# Designing a minibinder for a DUF1499 protein

The target, a DUF1499 domain-containing protein from a Planctomycetota bacterium: MGCSTSDSEEHPGLKPVRVPIRRESVFEEAKNLASELPGWRVVRADEREFVIVCERAGGMLAPASTVTIRVEGPEGLPSATVHCSSESRGGLFARDRQNVLEFMTPFRRRVC

The starting minibinder, 76 residues long: SSARRRRFFREYLEDEVAVLARRLGVSPAVGEAFLRRLERDPDNALIESDWRRAAPGEMNPRLRRKFEAFVRRRRQ

Co-folded model of the target and the binder:
């Protein structure tokens, strides 16, 4: 019904991104990218929780979806992990895997 | 981009040296002095290569050794 990055995913693009960069800088870069993706709207960017919530409008055959980007990392250390998940209102042509890849692929290029 | 990558590396160096300075009980000014010296150090490129290949959260051993040596020299 949805798609989330996880270490158990075989596809490299669906694994979390781990980088030796402070979480604040990684979060800012994630926010910048999310703001640039066509058809995506940033609904909330919580700098205290390091969470970005986006909406992607549905189309004729594809449902609307909510994409959540989370950045985790210890305070004061240059270490961050980025997760991305997508949930759709259902539908035969849900784009949850595509949504995660559309964010994670260019994001990985920016921070790795 | 190259500029983004260089910015991330500079931030990394600042963060790691701050951690090292706290662990050794030296002031942030010692860390700043080390960073200025590191810009001229030919091993800078090796430290950057290590950074790009390191497991996240791992202390860069070459950076640690150079900082510790820097601190020892100043205490003499």
């Amino acid at each position: 019904m949805g798609c989330s990055t996880s270490d158990s995913e075989e596809h490299p693009g669906l694994k979390p991104v781990r980088v030796p960069i402070r979480r604040e800088s990684v979060f800012e870069e994630a926010k910048n990218l999310a703001s640039e993706l066509p058809g995506w709207r940033v609904v909330r960017a919580d700098e205290r929780e390091f969470v970005i919530v986006c909406e992607r409008a549905g189309g004729m055959l594809a449902p609307a979806s909510t994409v959540t980007i989370r950045v985790e990392g210890p305070e004061g250390l240059p270490s961050a992990t980025v997760h991305c998940s997508s949930e759709s209102r259902g539908g035969l042509f849900a784009r949850d895997r595509q949504n995660v890849l559309e964010f994670m692929t260019p994001f990985r290029r920016r921070v790795c | 981009s190259s500029a983004r990558r260089r910015r991330f590396f500079r931030e990394y160096l600042e963060d790691e040296v701050a951690v090292l300075a706290r662990r050794l009980g030296v002031s942030p000014a010692v860390g700043e002095a080390f960073l200025r010296r590191l810009e001229r150090d030919p091993d800078n490129a090796l430290i950057e290569s290590d950074w790009r290949r390191a497991a996240p959260g791992e202390m860069n051993p070459r950076l640690r050794r150079k900082f510790e040596a820097f601190v020892r020299r100043r205490r003499q």

The target's site includes a strand and loop from R18 to R22, helical residues S25, E28 and E29, a loop from G76 to S79, and the chain's end, R109 to C112. The binder meets it with helix 1, part of helix 3 and the following loop. Below, residues belong to the binder unless marked as the target's. All structures and binding outcomes are computational estimates, and none has been measured.

## Helix 1 and its partners

Problem: What do E11M, D15S and E16D in helix 1 do to the starting design?

Solution: Computed binding goes down sharply, and the mutant cannot be placed reliably. Originally, E11 hydrogen-bonds to target S25, D15 forms a salt bridge with target R22, and E16 rests on target P78. Removing acids beside an arginine is a plausible cost. The starting design remains the current lead.

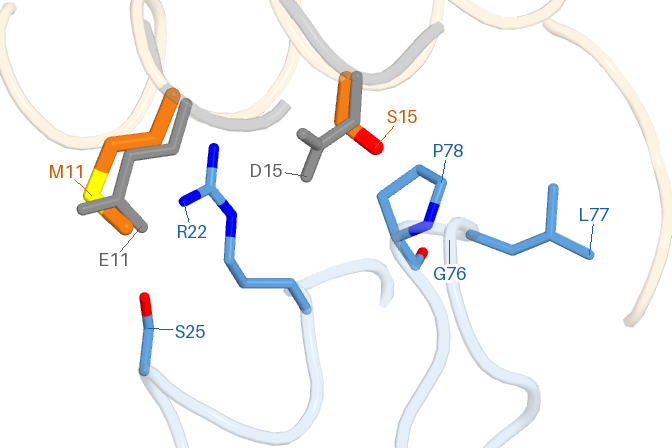
E11M and D15S overlaid on the earlier pose near target R22, S25 and P78, with old side chains gray, new ones orange and target residues blue. These views use one predicted model apiece and draw its polar contacts as dashes; some don't hold up in repeat predictions, and the text doesn't count them.

Problem: What about F8Y and E16M in helix 1, with W51R in helix 3?

Solution: Computed binding goes up greatly. F8 lies against target I21 and V111, whereas Y8 meets target I21 and S25 and hydrogen-bonds to target E29, presumably through its added hydroxyl. M16 offers target P78 a nonpolar neighbour in place of an acid. R51, like the tryptophan, leans on target P20 and hydrogen-bonds to its backbone. No swap is isolated, and all three enter the current lead, the base for further mutants.

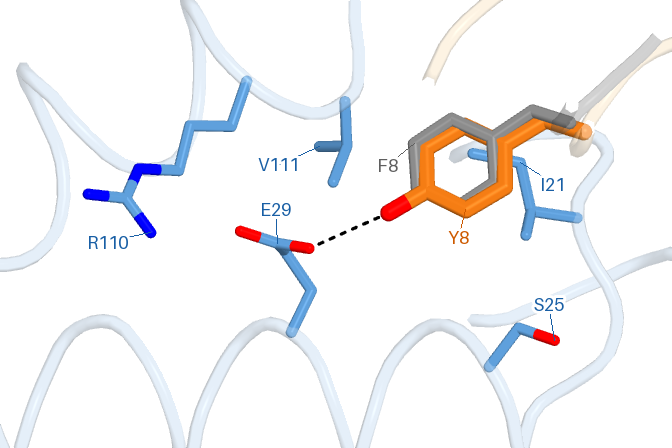
F8Y beside target I21, S25 and E29.

Problem: How do R5Y, Y8L and the loop swap P56R fare?

Solution: They are predicted to be very harmful, leaving the pose uncertain. R5's hydrogen bonds to the backbone of target R109 and C112 are at risk, and leucine cannot reproduce Y8's bond. P56 touches target R18, which might repel an arginine.

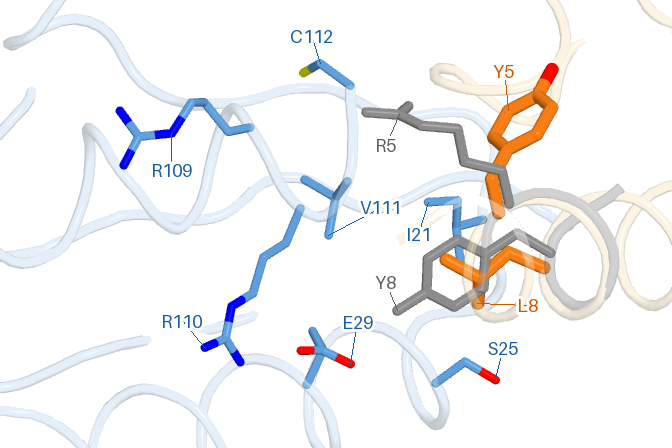
Y8L and R5Y overlaid near target I21, E29 and C112.

Problem: What follows from R4Q, R51E and P56L?

Solution: Computed binding falls steeply, with no dependable pose. Neutral glutamine cannot keep R4's salt bridge to target E29, and glutamate cannot replace R51 as a hydrogen-bond donor to target P20. Either could contribute.

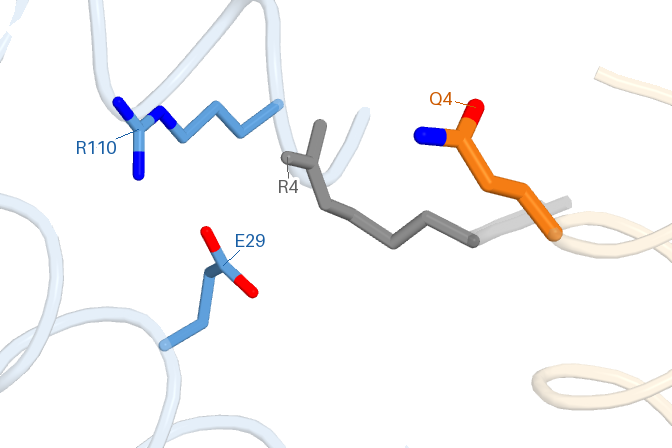
R4Q overlaid near target E29 and R110.

## The charged positions of helix 1

Problem: Suppose the swaps are R4E, R5I and E11D?

Solution: This set is predicted to be severely harmful, and its placement is unclear. E4 would face target E29 with like charge, isoleucine lacks R5's donor groups, and the shorter D11 may not reach target S25.

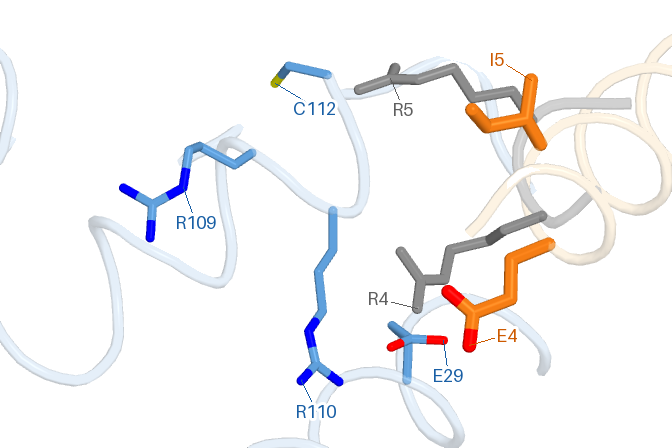
R4E and R5I overlaid near target E29, R109 and C112.

Problem: Where do R5H, E11Y and D15Q take the design?

Solution: Computed binding goes far down, without a trustworthy pose. E11 and D15 both contact target R22 in the current lead, so neutralizing them probably spoils a charge match.

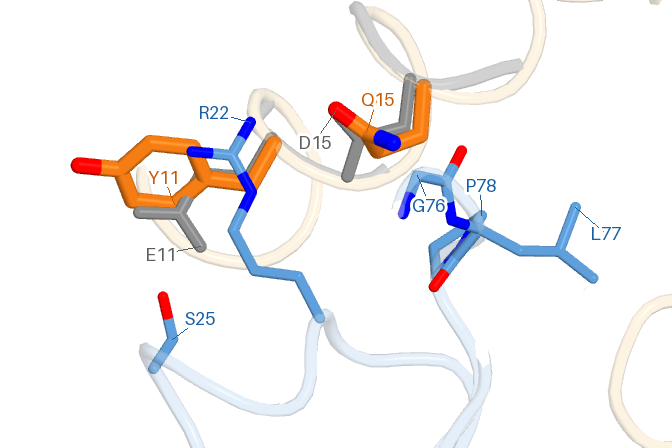
E11Y and D15Q overlaid near target R22 and S25.

Problem: What happens with D15T, M16Q and the loop swap G57V?

Solution: A large drop in computed binding follows, and the new contacts are uncertain. Threonine cannot keep D15's salt bridge, glutamine is a more polar neighbour for target P78, and valine may crowd the loop where G57 grazes target L77 and S79.

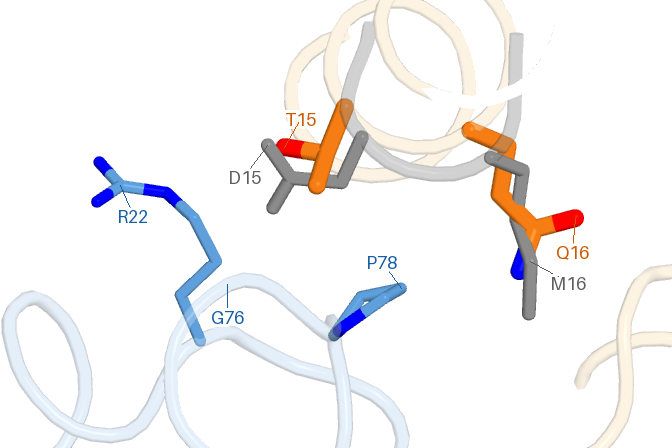
D15T and M16Q near target R22 and P78.

Problem: How about R5T, Y8R and V19L, all in helix 1?

Solution: The mutant is predicted to be very harmful and has no clear pose. Threonine is probably too short for R5's backbone partners, while arginine replaces the ring against target I21 with a flexible charge. Binder V19 only brushes target G76 and L77.

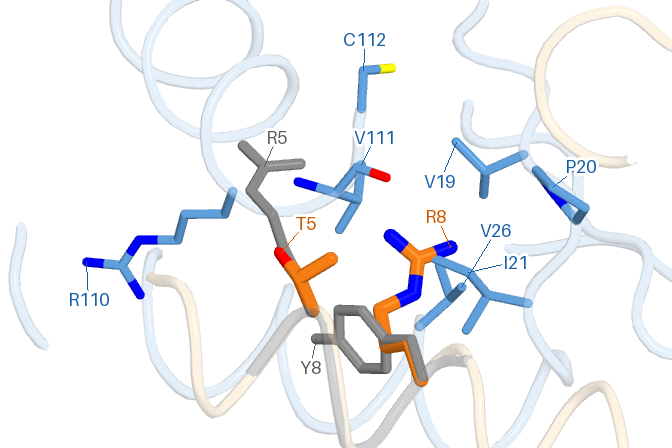
Y8R and R5T overlaid near target I21, V111 and C112.

Problem: What is the effect of R4D, E11Q and P56S?

Solution: Computed binding plunges, leaving the arrangement unresolved. An acid again replaces the partner of target E29, the charge beside target R22 weakens, and serine may loosen the loop at target R18.

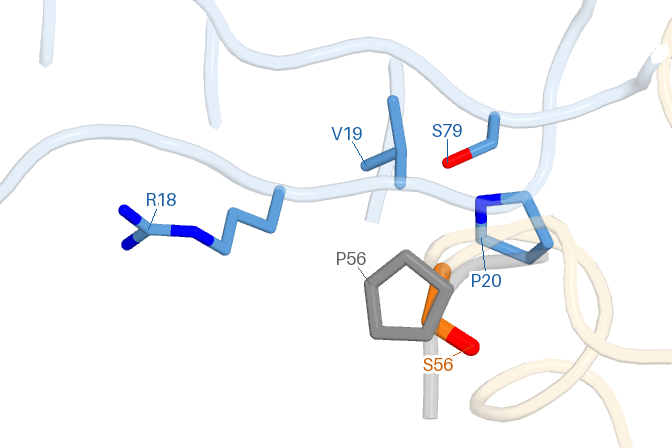
P56S overlaid near target R18, V19 and S79.

## Around target P20 and I21

Problem: What if Y8F and R51W restore two original residues, alongside D15S?

Solution: Computed binding goes down a long way. F8 touches target I21, E29 and V111 but makes no hydrogen bond. S15 still meets target R22 and P78 without the salt bridge, while W51 keeps the contacts with target P20. Elsewhere, E14 loses its bridge to target R22 and Y12 leaves target P20. A new bridge from R7 to target E29 apparently cannot compensate.

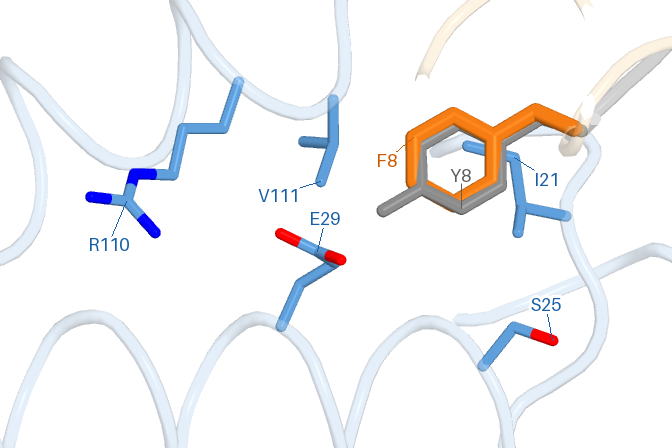
Y8F beside target I21, E29 and V111.

Problem: And Y8F with R7E and M16H?

Solution: These swaps are predicted to be strongly harmful, with no reliable placement. Besides removing Y8's hydroxyl, they put an acid where R7 skims target S25 and E29, possibly causing repulsion.

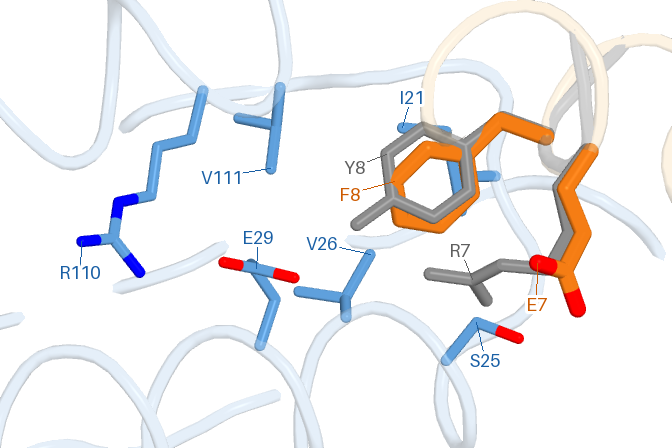
Y8F and R7E overlaid near target S25 and E29.

Problem: How does the design respond to Y8E, E14W and D15Y?

Solution: Its computed binding drops heavily, and the pose is in doubt. Bulky rings replace both acids that bridge to target R22, and E8 would sit near acidic target E29. Both changes look electrostatically costly.

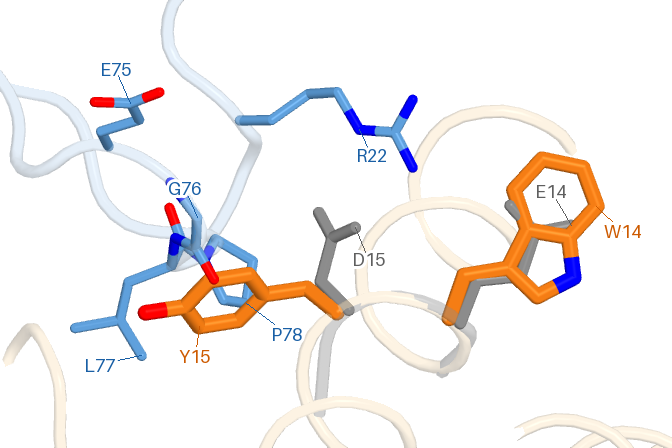
E14W and D15Y overlaid near target R22 and P78.

Problem: What comes of Y8L, M16F and R51Y?

Solution: The combination is predicted to be very harmful. L8, F16 and Y51 still touch target I21, P78 and P20 respectively. R7 gains a bridge to target E29, and A54 reaches target P20. Yet the hydrogen bonds from positions 8 and 51 disappear, suggesting that packing alone is insufficient.

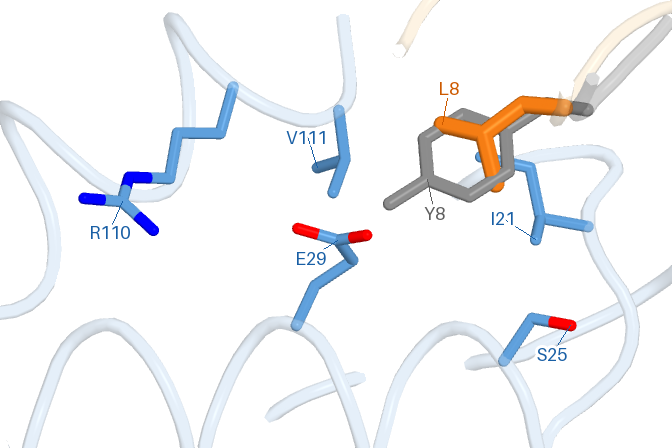
Y8L beside target I21, S25 and E29.

Problem: What about V19A and R51W, with E39A in helix 2?

Solution: They are predicted to be harmless but no real help, so the current lead stays. A19 remains peripheral near target L77, position 39 has no lasting contact, and W51 holds target P20 as arginine does. The earlier gain therefore probably owes more to Y8 or M16 than to R51.

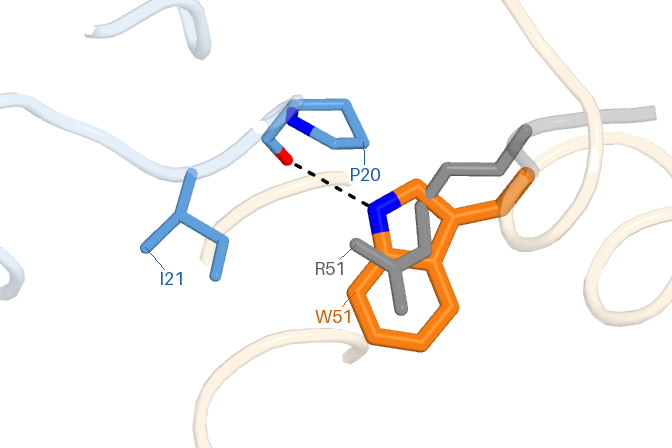
R51W beside target P20 and I21.

## The loop and the wider surface

Problem: How do Y8F and D15S fare with the loop swap M59L?

Solution: Computed binding goes down markedly. Y8's hydrogen bond vanishes, as do the bridges from E14 and D15 to target R22. E11 also leaves that arginine, and P56 leaves target R18. L59 merely grazes target L77, and new links from R7 to target E29 and G57 to target S79 seem inadequate replacements.

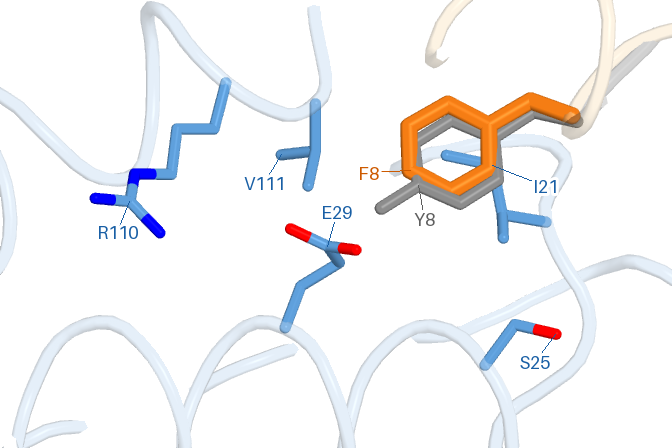
Y8F near target I21, S25 and E29.

Problem: What do R7Y, Y8I and G57W bring?

Solution: They bring a steep fall in computed binding and an unsettled pose. Isoleucine lacks Y8's ring and hydroxyl, and tryptophan may not fit glycine's place near target L77 and S79.

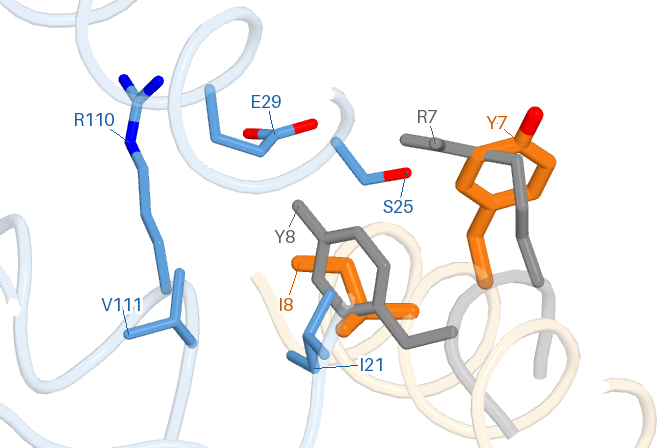
Y8I and R7Y near target I21, S25 and E29.

Problem: Suppose the mutant carries R4Y, D15Y and G57M?

Solution: That is predicted to be highly harmful, with no credible pose. Tyrosines cannot preserve the salt bridges from R4 to target E29 and D15 to target R22, though added bulk at position 57 may also matter.

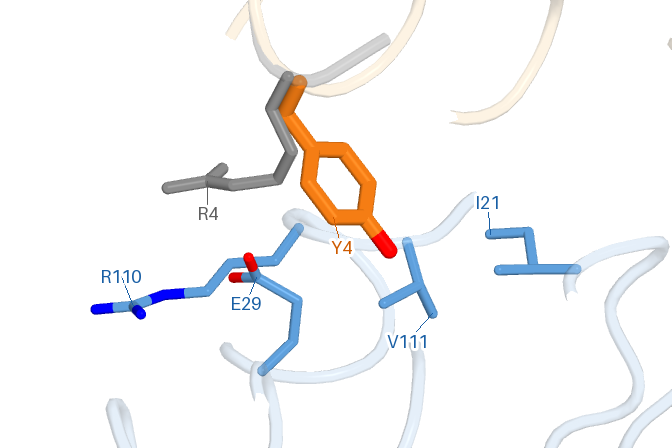
R4Y near target E29 and R110.

Problem: What if Y8F and R51W come with P56A?

Solution: Computed binding goes down sharply, and the contacts cannot be read reliably. Since W51 is tolerated elsewhere, suspicion falls on losing Y8's bond to target E29, the rigid proline beside target R18, or both.

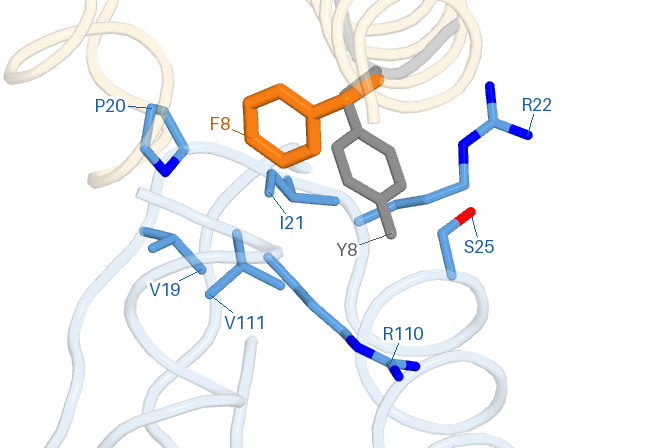
Y8F overlaid near target I21, S25 and V111.

Problem: How about R23Q and L24E in helix 1, with A55P in the loop?

Solution: The trio is predicted to be helpful and joins the current lead. None of these positions touches the target consistently, before or after, so their contacts do not explain the gain. P55 might stiffen the loop, where P56 now meets target R18, V19, P20 and S79 and makes a backbone hydrogen bond with that serine.

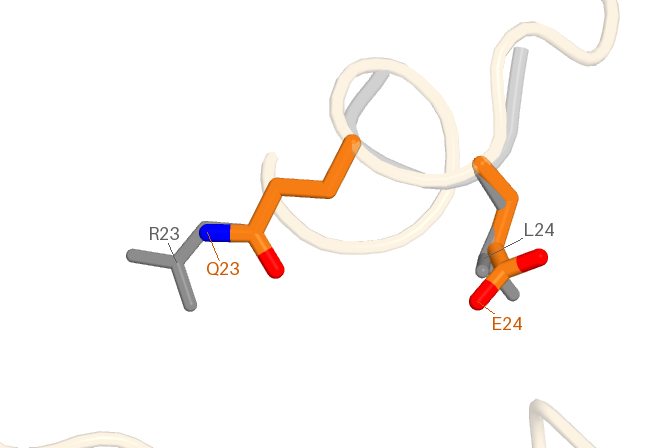
R23Q and L24E, with no target residue near enough to draw.

## What the target wants

This last mutant is the best overall, with computed binding far above the start. It carries F8Y, E16M, R23Q, L24E, W51R and A55P.

Its sequence: SSARRRRYFREYLEDMVAVLARQEGVSPAVGEAFLRRLERDPDNALIESDRRRAPPGEMNPRLRRKFEAFVRRRRQ

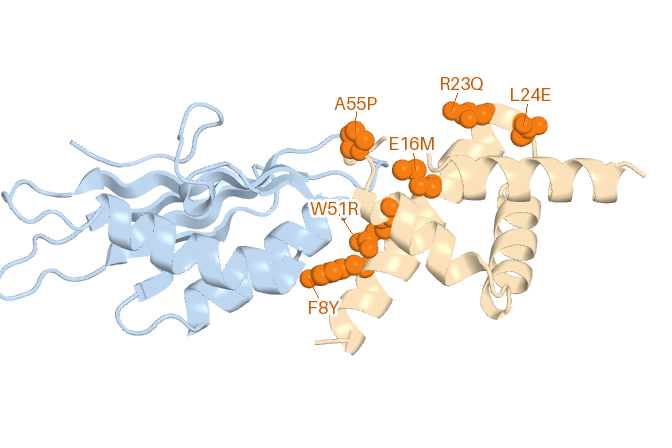
The final complex, with the target pale blue, the binder pale orange and side chains that differ from the start as orange spheres.

Because the swaps come in groups, each position's preference is an inference. The predictions favor a helix 1 with complementary charges: R4 and R7 facing target E29 and E28, and E11, E14 and D15 around target R22. They also favor a long donor, R5, for the backbone of target R109 and C112, and tyrosine at position 8, which covers target I21 while hydrogen-bonding to target E29. Y12 and M16 supply nonpolar surface for target P78.

At position 51, either arginine or tryptophan can cover target P20 and bond to its backbone. The favored loop has P55, P56 and a small G57. The predictions argue against combinations that neutralize the acids around target R22, put acids opposite target E29, enlarge G57, or trade hydrogen bonds for packing alone.